Engineer: What is the target?

Analyst: It is a SET domain-containing protein-lysine N-methyltransferase from Nitrospirales, or possibly one domain of it. The site spans helices, strands and loops, with aromatic and aliphatic side chains among charged ones.

Engineer: The target sequence is: MLHRDTELRKIDDEIGYGVFATQPIPLGTITWALDPLDQILDLHAAEQLENQYDGILTRYTWVNGNGHRILCWDFGRFMNHSCEANSYGPGGYLFEIAVRDIAAGEELTCDYATLNLEQPLICQCGSSQCRGVVKSDDLENIATTCDVLIRTAFTRIREVKQPLWHWVETQKNEIDHMVHHPDSIPSIVKHRWLPAQPTIPSKSMSS

The starting design, a 78-residue minibinder, is: MSSESIRDIKNALIQLRRIFFIVLKFLHGDEPPSPEEIKILIKILEAMKKKLKKYGLDGHHAIKMAEFMLEFLKEKQS

A model of the two together, with the target as the first chain:
């Protein structure tokens, strides 16, 4: 679920839609968290939904560190990429935090290198630090910078209003531990899905 | 909040999710809805928004989703 102080806006016909802040969102605010209406899809379930929703799963899902496709039920699926993104999640977790203050009217962005892209993406984010091409291989190269941003955001996570706290409540002890022990915050490299070997996904032969 | 209210809210949110998957096809530009489908979806979304507000969820993100879909579908009627 996205933070309640966001909305979907049309950017243009080429980009389509993006997620924008309707109020200031301070550094350390949870911007998105997995909720029970989100779908975690294995390869078979994703294939069945793809047959019903032509192109939607290709466009609006990402792959997590466990090799599952995540489908947001809300506008979270429209969050665009920036090479200077304002929202990141600690590696292996299914929530994101603001790594800087996000102004009202500013777009919420993430870094698609954390989403296990199957194909390179040509980037037009306009950042002075734009990588030009976004790949899953970028993840190790950006980790040092992003991990510092996430550690800084965690210093604020208990100090700011958290409208989404309910969805991370079961992780409260882990979050509190990470707040007091910043070195324990998993690196974004833990978002990487590394299958045992390259394989073509196959249908289950379940009994 | 009562167990009946919680179940009624959950059912409304699940229905909202299903309608949003239908609307995604239209946002993607693949298949336009029929005028009859638009009228039915508008009625369902308005009833769901009213139900969520009845349970005090006026500021809930689901209301924003319903309002976006209503605006989109009403624009397609013209």
């Amino acid at each position: 679920m996205l933070h309640r102080d966001t909305e979907l806006r049309k950017i243009d016909d080429e980009i389509g839609y993006g997620v924008f802040a309707t109020q200031p969102i301070p550094l350390g605010t949870i911007t998105w968290a997995l909720d029970p209406l989100d779908q975690i899809l294995d390869l078979h379930a994703a294939e069945q939904l793809e047959n019903q929703y032509d192109g939607i799963l290709t466009r609006y899902t990402w792959v997590n560190g466990n090799g599952h496709r995540i489908l947001c039920w809300d506008f979270g699926r429209f969050m665009n990429h920036s090479c200077e993104a304002n929202s990141y999640g600690p590696g292996g977790y299914l929530f994101e935090i603001a790594v800087r203050d996000i102004a009202a009217g500013e777009e919420l962005t993430c870094d698609y290198a954390t989403l296990n892209l199957e194909q390179p993406l040509i980037c037009q984010c306009g950042s002075s630090q734009c990588r030009g091409v976004v790949k899953s291989d970028d993840l190790e190269n950006i980790a040092t910078t992003c991990d510092v941003l996430i550690r800084t955001a965690f210093t604020r996570i208990r100090e700011v209003k958290q409208p989404l706290w309910h969805w991370v409540e079961t992780q409260k002890n882990e979050i509190d531990h990470m707040v007091h022990h910043p070195d324990s915050i998993p690196s974004i490299v833990k978002h990487r899905w590394l299958p045992a070997q390259p394989t073509i996904p196959s249908k289950s032969m379940s009994s | 909040m009562s167990s009946e209210s919680i179940r009624d809210i959950k059912n409304a949110l699940i229905q909202l999710r299903r309608i949003f998957f239908i609307v995604l096809k239209f946002l993607h530009g693949d298949e336009p809805p029929s005028p009859e489908e638009i009228k039915i979806l508008i009625k369902i979304l308005e009833a769901m928004k009213k139900k969520l507000k009845k349970y005090g969820l006026d500021g809930h993100h689901a209301i924003k989703m319903a309002e976006f879909m209503l605006e989109f579908l009403k624009e397609k009627q013209s």

How do they meet?

Analyst: The binder's first helix runs from target Leu37 past Trp73 and Phe78 to Ile56 and Arg59. Its third helix covers target Trp73, Asp74 and Phe75, reaching Leu8 and Tyr17. All structures and binding changes here are computed, with none confirmed by measurement.

Engineer: In the first round, might D30H/G59Y be expected to bind more poorly?

Analyst: No; binding should be similar. Both are binder loop positions. Asp30 grazes target Asp54, whereas His30 rests on target Ile56. Gly59 is marginal to the interface, and Tyr59 finds no lasting partner. The starting sequence remains the working design.

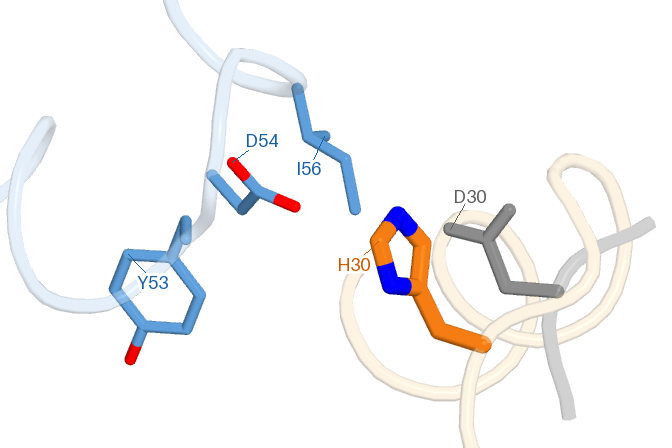
D30H near target Tyr53, Asp54 and Ile56, with the old side chain gray, the new one orange and target residues blue. In every panel, a dashed line is a polar contact in that particular model; the discussion ignores those that don't recur across predictions.

Engineer: Does H61M, in the third helix, weaken the hold?

Analyst: No, the predicted hold becomes firmer. His61 hydrogen-bonds to target Asp74. Methionine gives up that bond but lies against target Leu2, Asp74 and Phe75, while binder Ala62 meets target Trp73. A flexible nonpolar chain probably suits this spot better than a polar ring. H61M joins the working design.

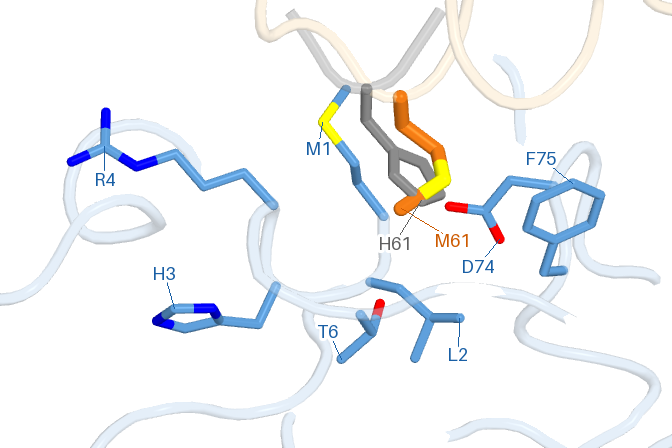
H61M among target Leu2, Asp74 and Phe75.

Engineer: How would you characterise the impact of L16R/K64L on the bound state?

Analyst: It is predicted to be greatly destabilised. Leu16, in the first helix, only brushes target Trp73, while Lys64, in the third, hydrogen-bonds to the backbone of target Arg4 and Thr6. Leucine's side chain cannot make those bonds, but the variant has no reliable docking position, so the cause is uncertain. Neither change stays.

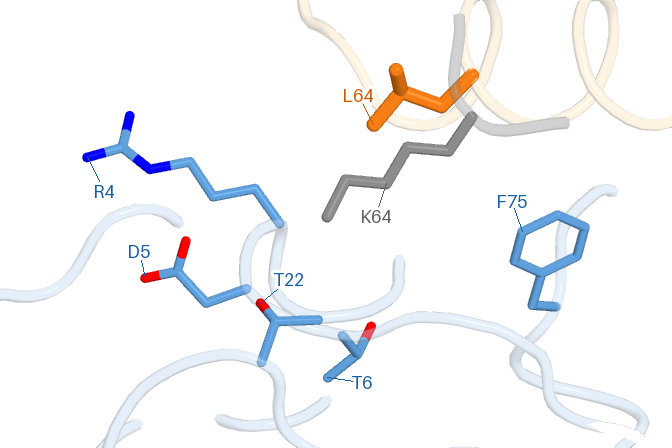
K64L near target Arg4, Thr6 and Phe75.

Engineer: Might L16R/R17H, both in the first helix, bind more poorly?

Analyst: Yes, far poorer binding is expected. Arg17 hydrogen-bonds to the backbone of target Leu37 and lies against Trp73. The shorter histidine does neither, merely skimming target Gln39, and Arg16 finds no stable partner. Lost reach is a plausible cause, though L16R appears in both unfavorable pairs. This one is dropped too.

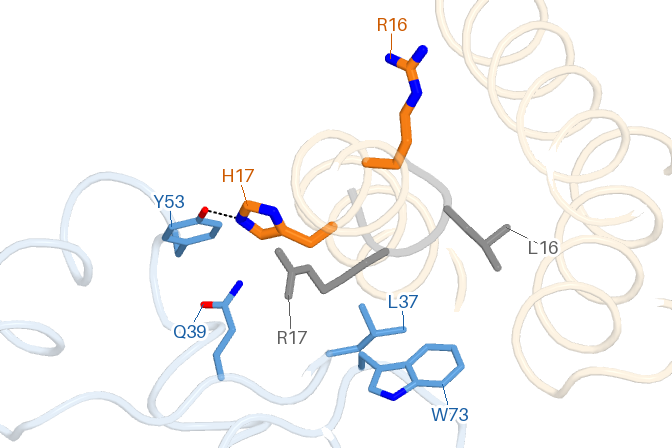
R17H and L16R near target Leu37, Gln39 and Trp73.

Engineer: Does L27I/M65S loosen the binder's grip?

Analyst: No, the modelled grip tightens. Ile27, in the first helix, keeps leucine's contact with target Tyr17. In the third helix, Met65 presses on target Trp73, Asp74 and Phe75, which serine only grazes. Meanwhile binder Met61 extends to target Met1 and Trp73, and binder Arg17 to target Gln39. Serine may leave room for Met61 to settle, although neither change is isolated. Both carry forward.

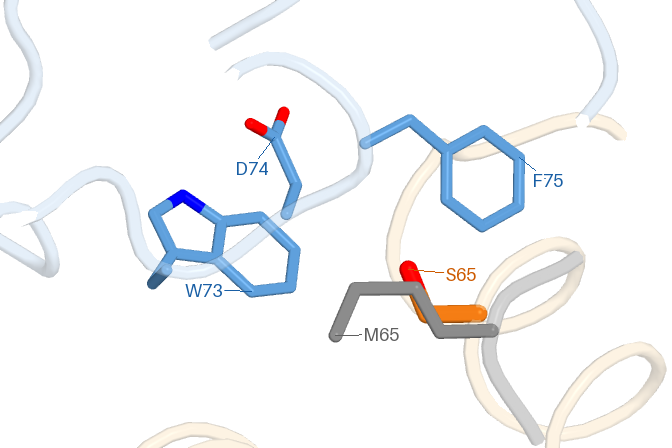
M65S beside target Trp73, Asp74 and Phe75.

Engineer: What does M61I/S65W do to the bound state?

Analyst: It should destabilise it severely. Trp65 fills the space against target Trp73, Asp74 and Phe75, but Ile61 loses methionine's contacts there and touches only target Met1 and Arg4. Binder Lys64 also stops resting on target Arg4 and Phe75. A bulky ring beside a branched side chain may fit this patch badly. The pair is set aside.

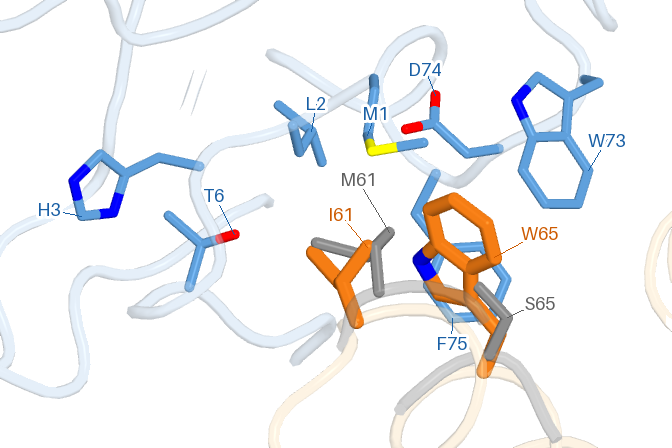
M61I and S65W near target Met1, Trp73, Asp74 and Phe75.

Engineer: Would you expect F21Y/A62Y to bind more poorly?

Analyst: Yes, much more poorly. Phe21, in the first helix, sits against target Tyr53, Ile56 and Leu71. Tyrosine loses Tyr53 but hydrogen-bonds to target Gln39. In the third helix, Ala62 now just brushes target Trp73, while Tyr62 spreads over target Met1, Leu37 and Trp73. Added bulk may shift the binder, since its Phe20 loses target Arg77 and its His28 loses a hydrogen bond to target Tyr60. The working design stands.

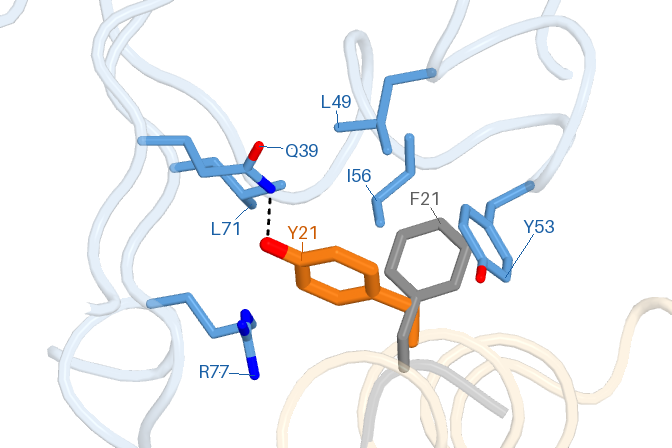
F21Y among target Gln39, Tyr53, Ile56 and Leu71.

Engineer: Does L13N/F21W reduce the hold?

Analyst: Yes, the predicted hold is sharply reduced, and no dependable bound arrangement emerges. Leu13, in the first helix, covers target Leu37, a job ill suited to polar asparagine. Tryptophan may also be too large for Phe21's place beside target Tyr53, Ile56 and Leu71. Either could be responsible, and neither is kept.

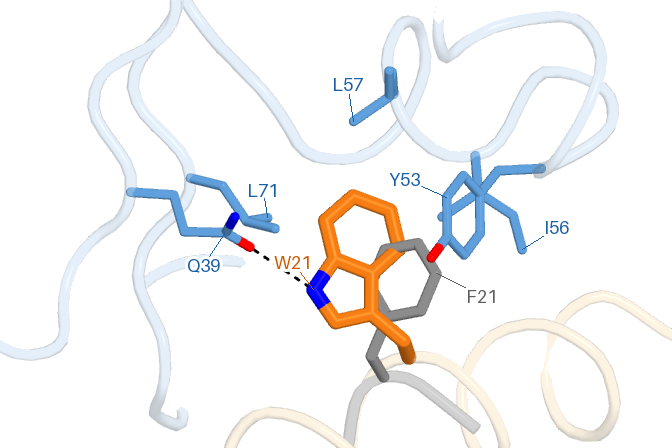
F21W near target Tyr53, Ile56 and Leu71.

Engineer: How does R17E/F21H affect the bound state?

Analyst: The prediction is strong destabilisation. Glu17 forms a salt bridge with target Arg77, but gives up arginine's bond to the target Leu37 backbone and its contacts with Gln39 and Trp73. The more polar His21 keeps target Tyr53 and Ile56 but loses Leu71. The new charge pair apparently cannot repay those losses, and both changes are discarded.

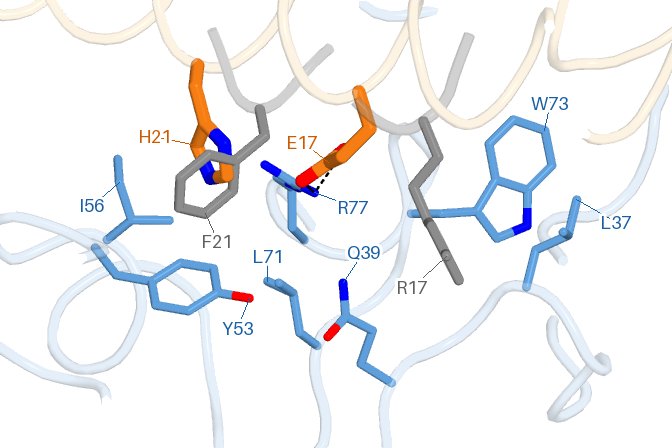
F21H and R17E near target Leu37, Tyr53, Ile56 and Arg77.

Engineer: Might I27V/F72I be expected to weaken binding?

Analyst: Yes, far weaker binding is expected. Val27 still meets target Tyr17, and Ile72, in the third helix, skims it as phenylalanine does. Elsewhere, binder Met61 loses target Met1, and binder Asp30 comes close to the like-charged target Asp54. Both side chains shrink, but the contacts do not readily explain so large a drop. The working design is unchanged.

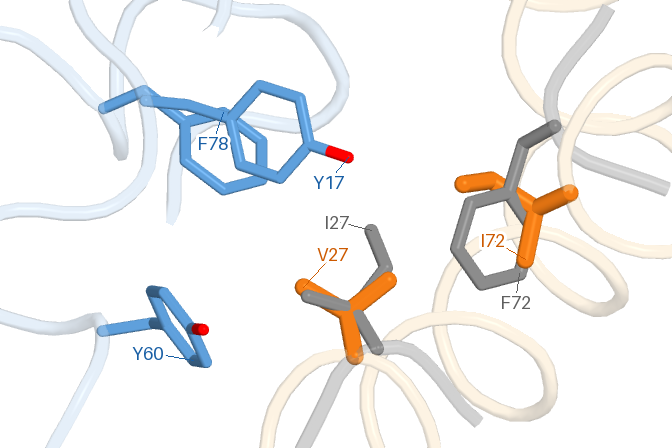
I27V and F72I near target Tyr17, Tyr60 and Phe78.

Engineer: Does R17W/M61R lessen the hold?

Analyst: Yes, drastically in the prediction, which cannot place the binder with any certainty. Tryptophan replaces the arginine bonded to the target Leu37 backbone, and Arg61 brings charge to methionine's largely nonpolar seat by target Leu2, Trp73 and Phe75. Either could disrupt the interface, so the pair goes no further.

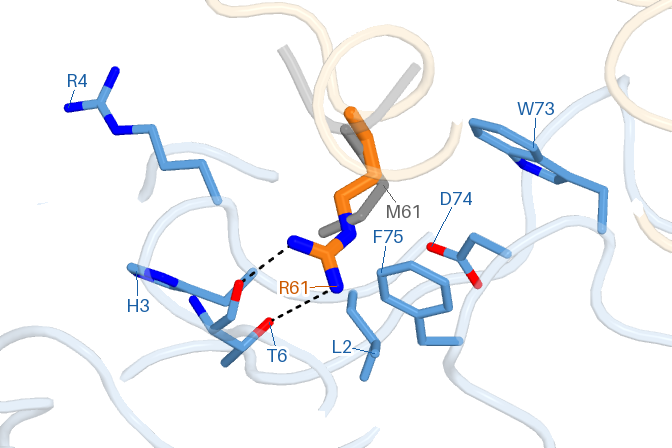
M61R near target Leu2, Arg4, Trp73 and Phe75.

Engineer: What is the impact of F21L/D30N on the bound state?

Analyst: It is predicted to be stabilised. Leu21 keeps target Tyr53 and trades Ile56 and Leu71 for Leu57, so a smaller aliphatic side chain may nestle better among these helical residues. Loop position 30 has no lasting contact before or after, though asparagine removes a negative charge that can approach target Asp54. The credit cannot be divided, and both enter the working design.

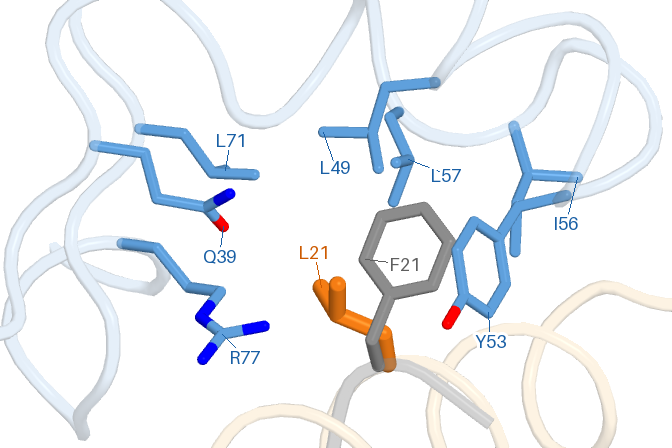
F21L among target Tyr53, Ile56, Leu57 and Leu71.

Engineer: Might I6K/K25Q, in the first helix, bind more poorly?

Analyst: No; binding should be about the same. Position 6 stays clear of the target. Lys25 makes a salt bridge with target Asp54 and leans on Ile56, whereas glutamine bonds to the Asp54 backbone and leans on Tyr53. Binder Asn30 also bonds to that backbone. The exchange looks even, and the round is not adopted.

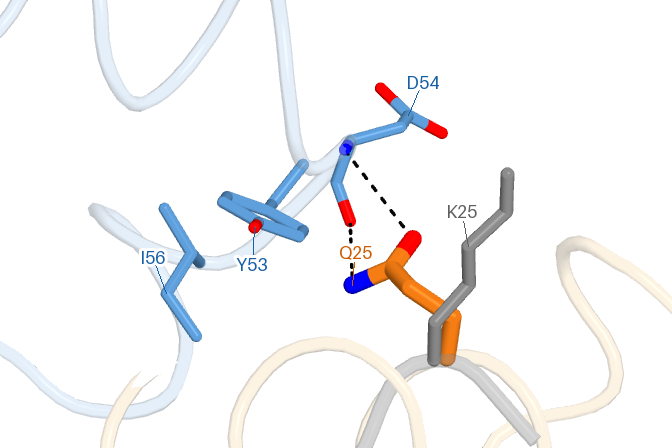
K25Q beside target Tyr53, Asp54 and Ile56.

Engineer: Does I14L/G59N reduce the hold?

Analyst: No, the computed hold is essentially unaffected. Leu14, in the first helix, meets target Leu37 more fully than isoleucine does. Asn59, like glycine, only brushes target Arg4, and binder His60 gains target Trp73. These peripheral contacts seem to add little, so the working design stays.

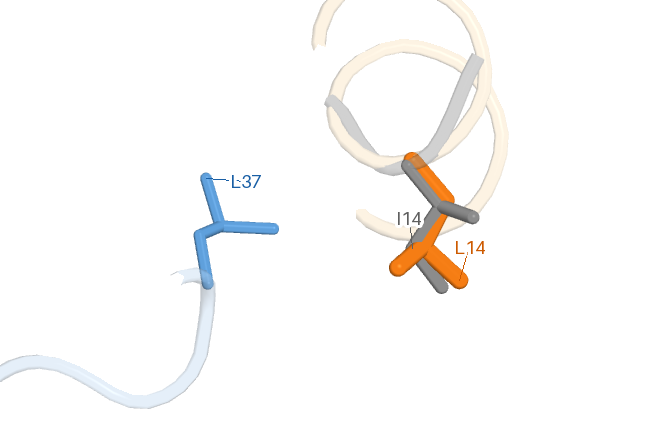
I14L beside target Leu37.

Engineer: How would you characterise the effect of R17Q/I22V?

Analyst: The modelled bound state is destabilised. Gln17 keeps the bond to the target Leu37 backbone and the contact with Gln39, but loses Trp73. Position 22, also in the first helix, grazes target Tyr53 either way, and binder Lys25 loses its salt bridge to target Asp54. The backbone bond alone may not match everything arginine offers. Neither change is retained.

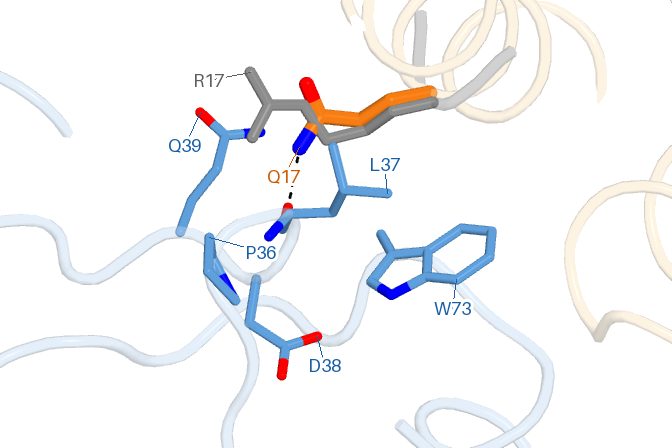
R17Q near target Leu37, Gln39 and Trp73.

Engineer: Might A62L be expected to bind more poorly?

Analyst: Yes, far poorer binding is expected. Alanine and leucine both rest on target Trp73, yet the distant binder Lys25 loses target Asp54 and Ile56. The larger side chain may wedge the binder into a different position, which would also fit the round containing A62Y. Ala62 stays.

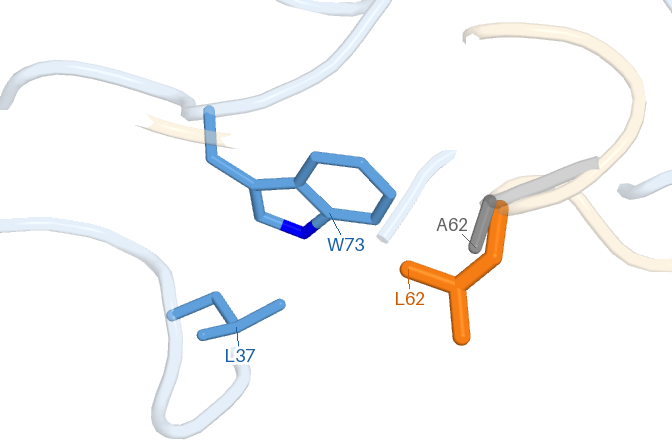
A62L near target Leu37 and Trp73.

Engineer: Which design comes out best overall?

Analyst: The one carrying F21L/L27I/D30N/H61M/M65S, which has a confidently modelled interface and is predicted to bind far better than the start.

Its sequence is: MSSESIRDIKNALIQLRRIFLIVLKFIHGNEPPSPEEIKILIKILEAMKKKLKKYGLDGHMAIKSAEFMLEFLKEKQS

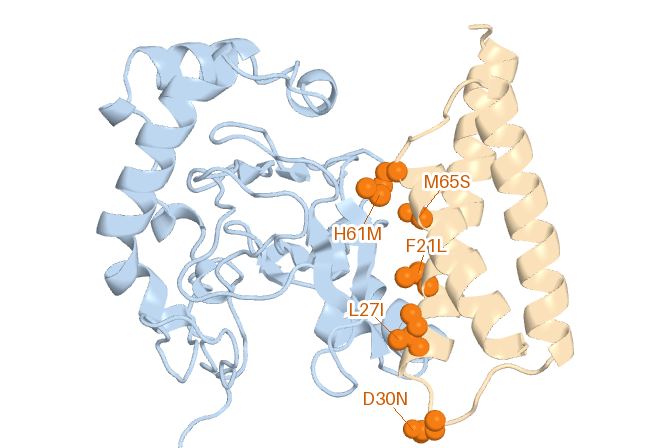
The whole final complex, with the target pale blue, the binder pale orange and side chains that differ from the start as orange spheres.

Engineer: What does this target want from a binder?

Analyst: The predictions favor a nonpolar face on the first helix: Leu13 on target Leu37, Phe20 and Leu24 around target Arg77 and Phe78, Leu21 on target Tyr53 and Leu57, and Ile27 on target Tyr17. Long or polar side chains border it, with Arg17 reaching the target Leu37 backbone and Trp73, Lys25 pairing with target Asp54, and His28 bonding to target Arg59 and Tyr60.

On the third helix, they favor flexible Met61 across target Leu2, Trp73 and Phe75, with small neighbors at 62 and 65. Lys64 bonds to the target Thr6 backbone, and Phe68 covers target Leu8, Tyr17 and Phe75.

They disfavor bulk at binder position 62. Less certainly, because these changes come in pairs, they also disfavor replacing Arg17 or Lys64, arginine at 16, larger or more polar rings at 21, branching or charge at 61, tryptophan at 65, and shrinking 27 and 72 together. Added contacts alone do not ensure better predicted binding, especially when established ones are lost.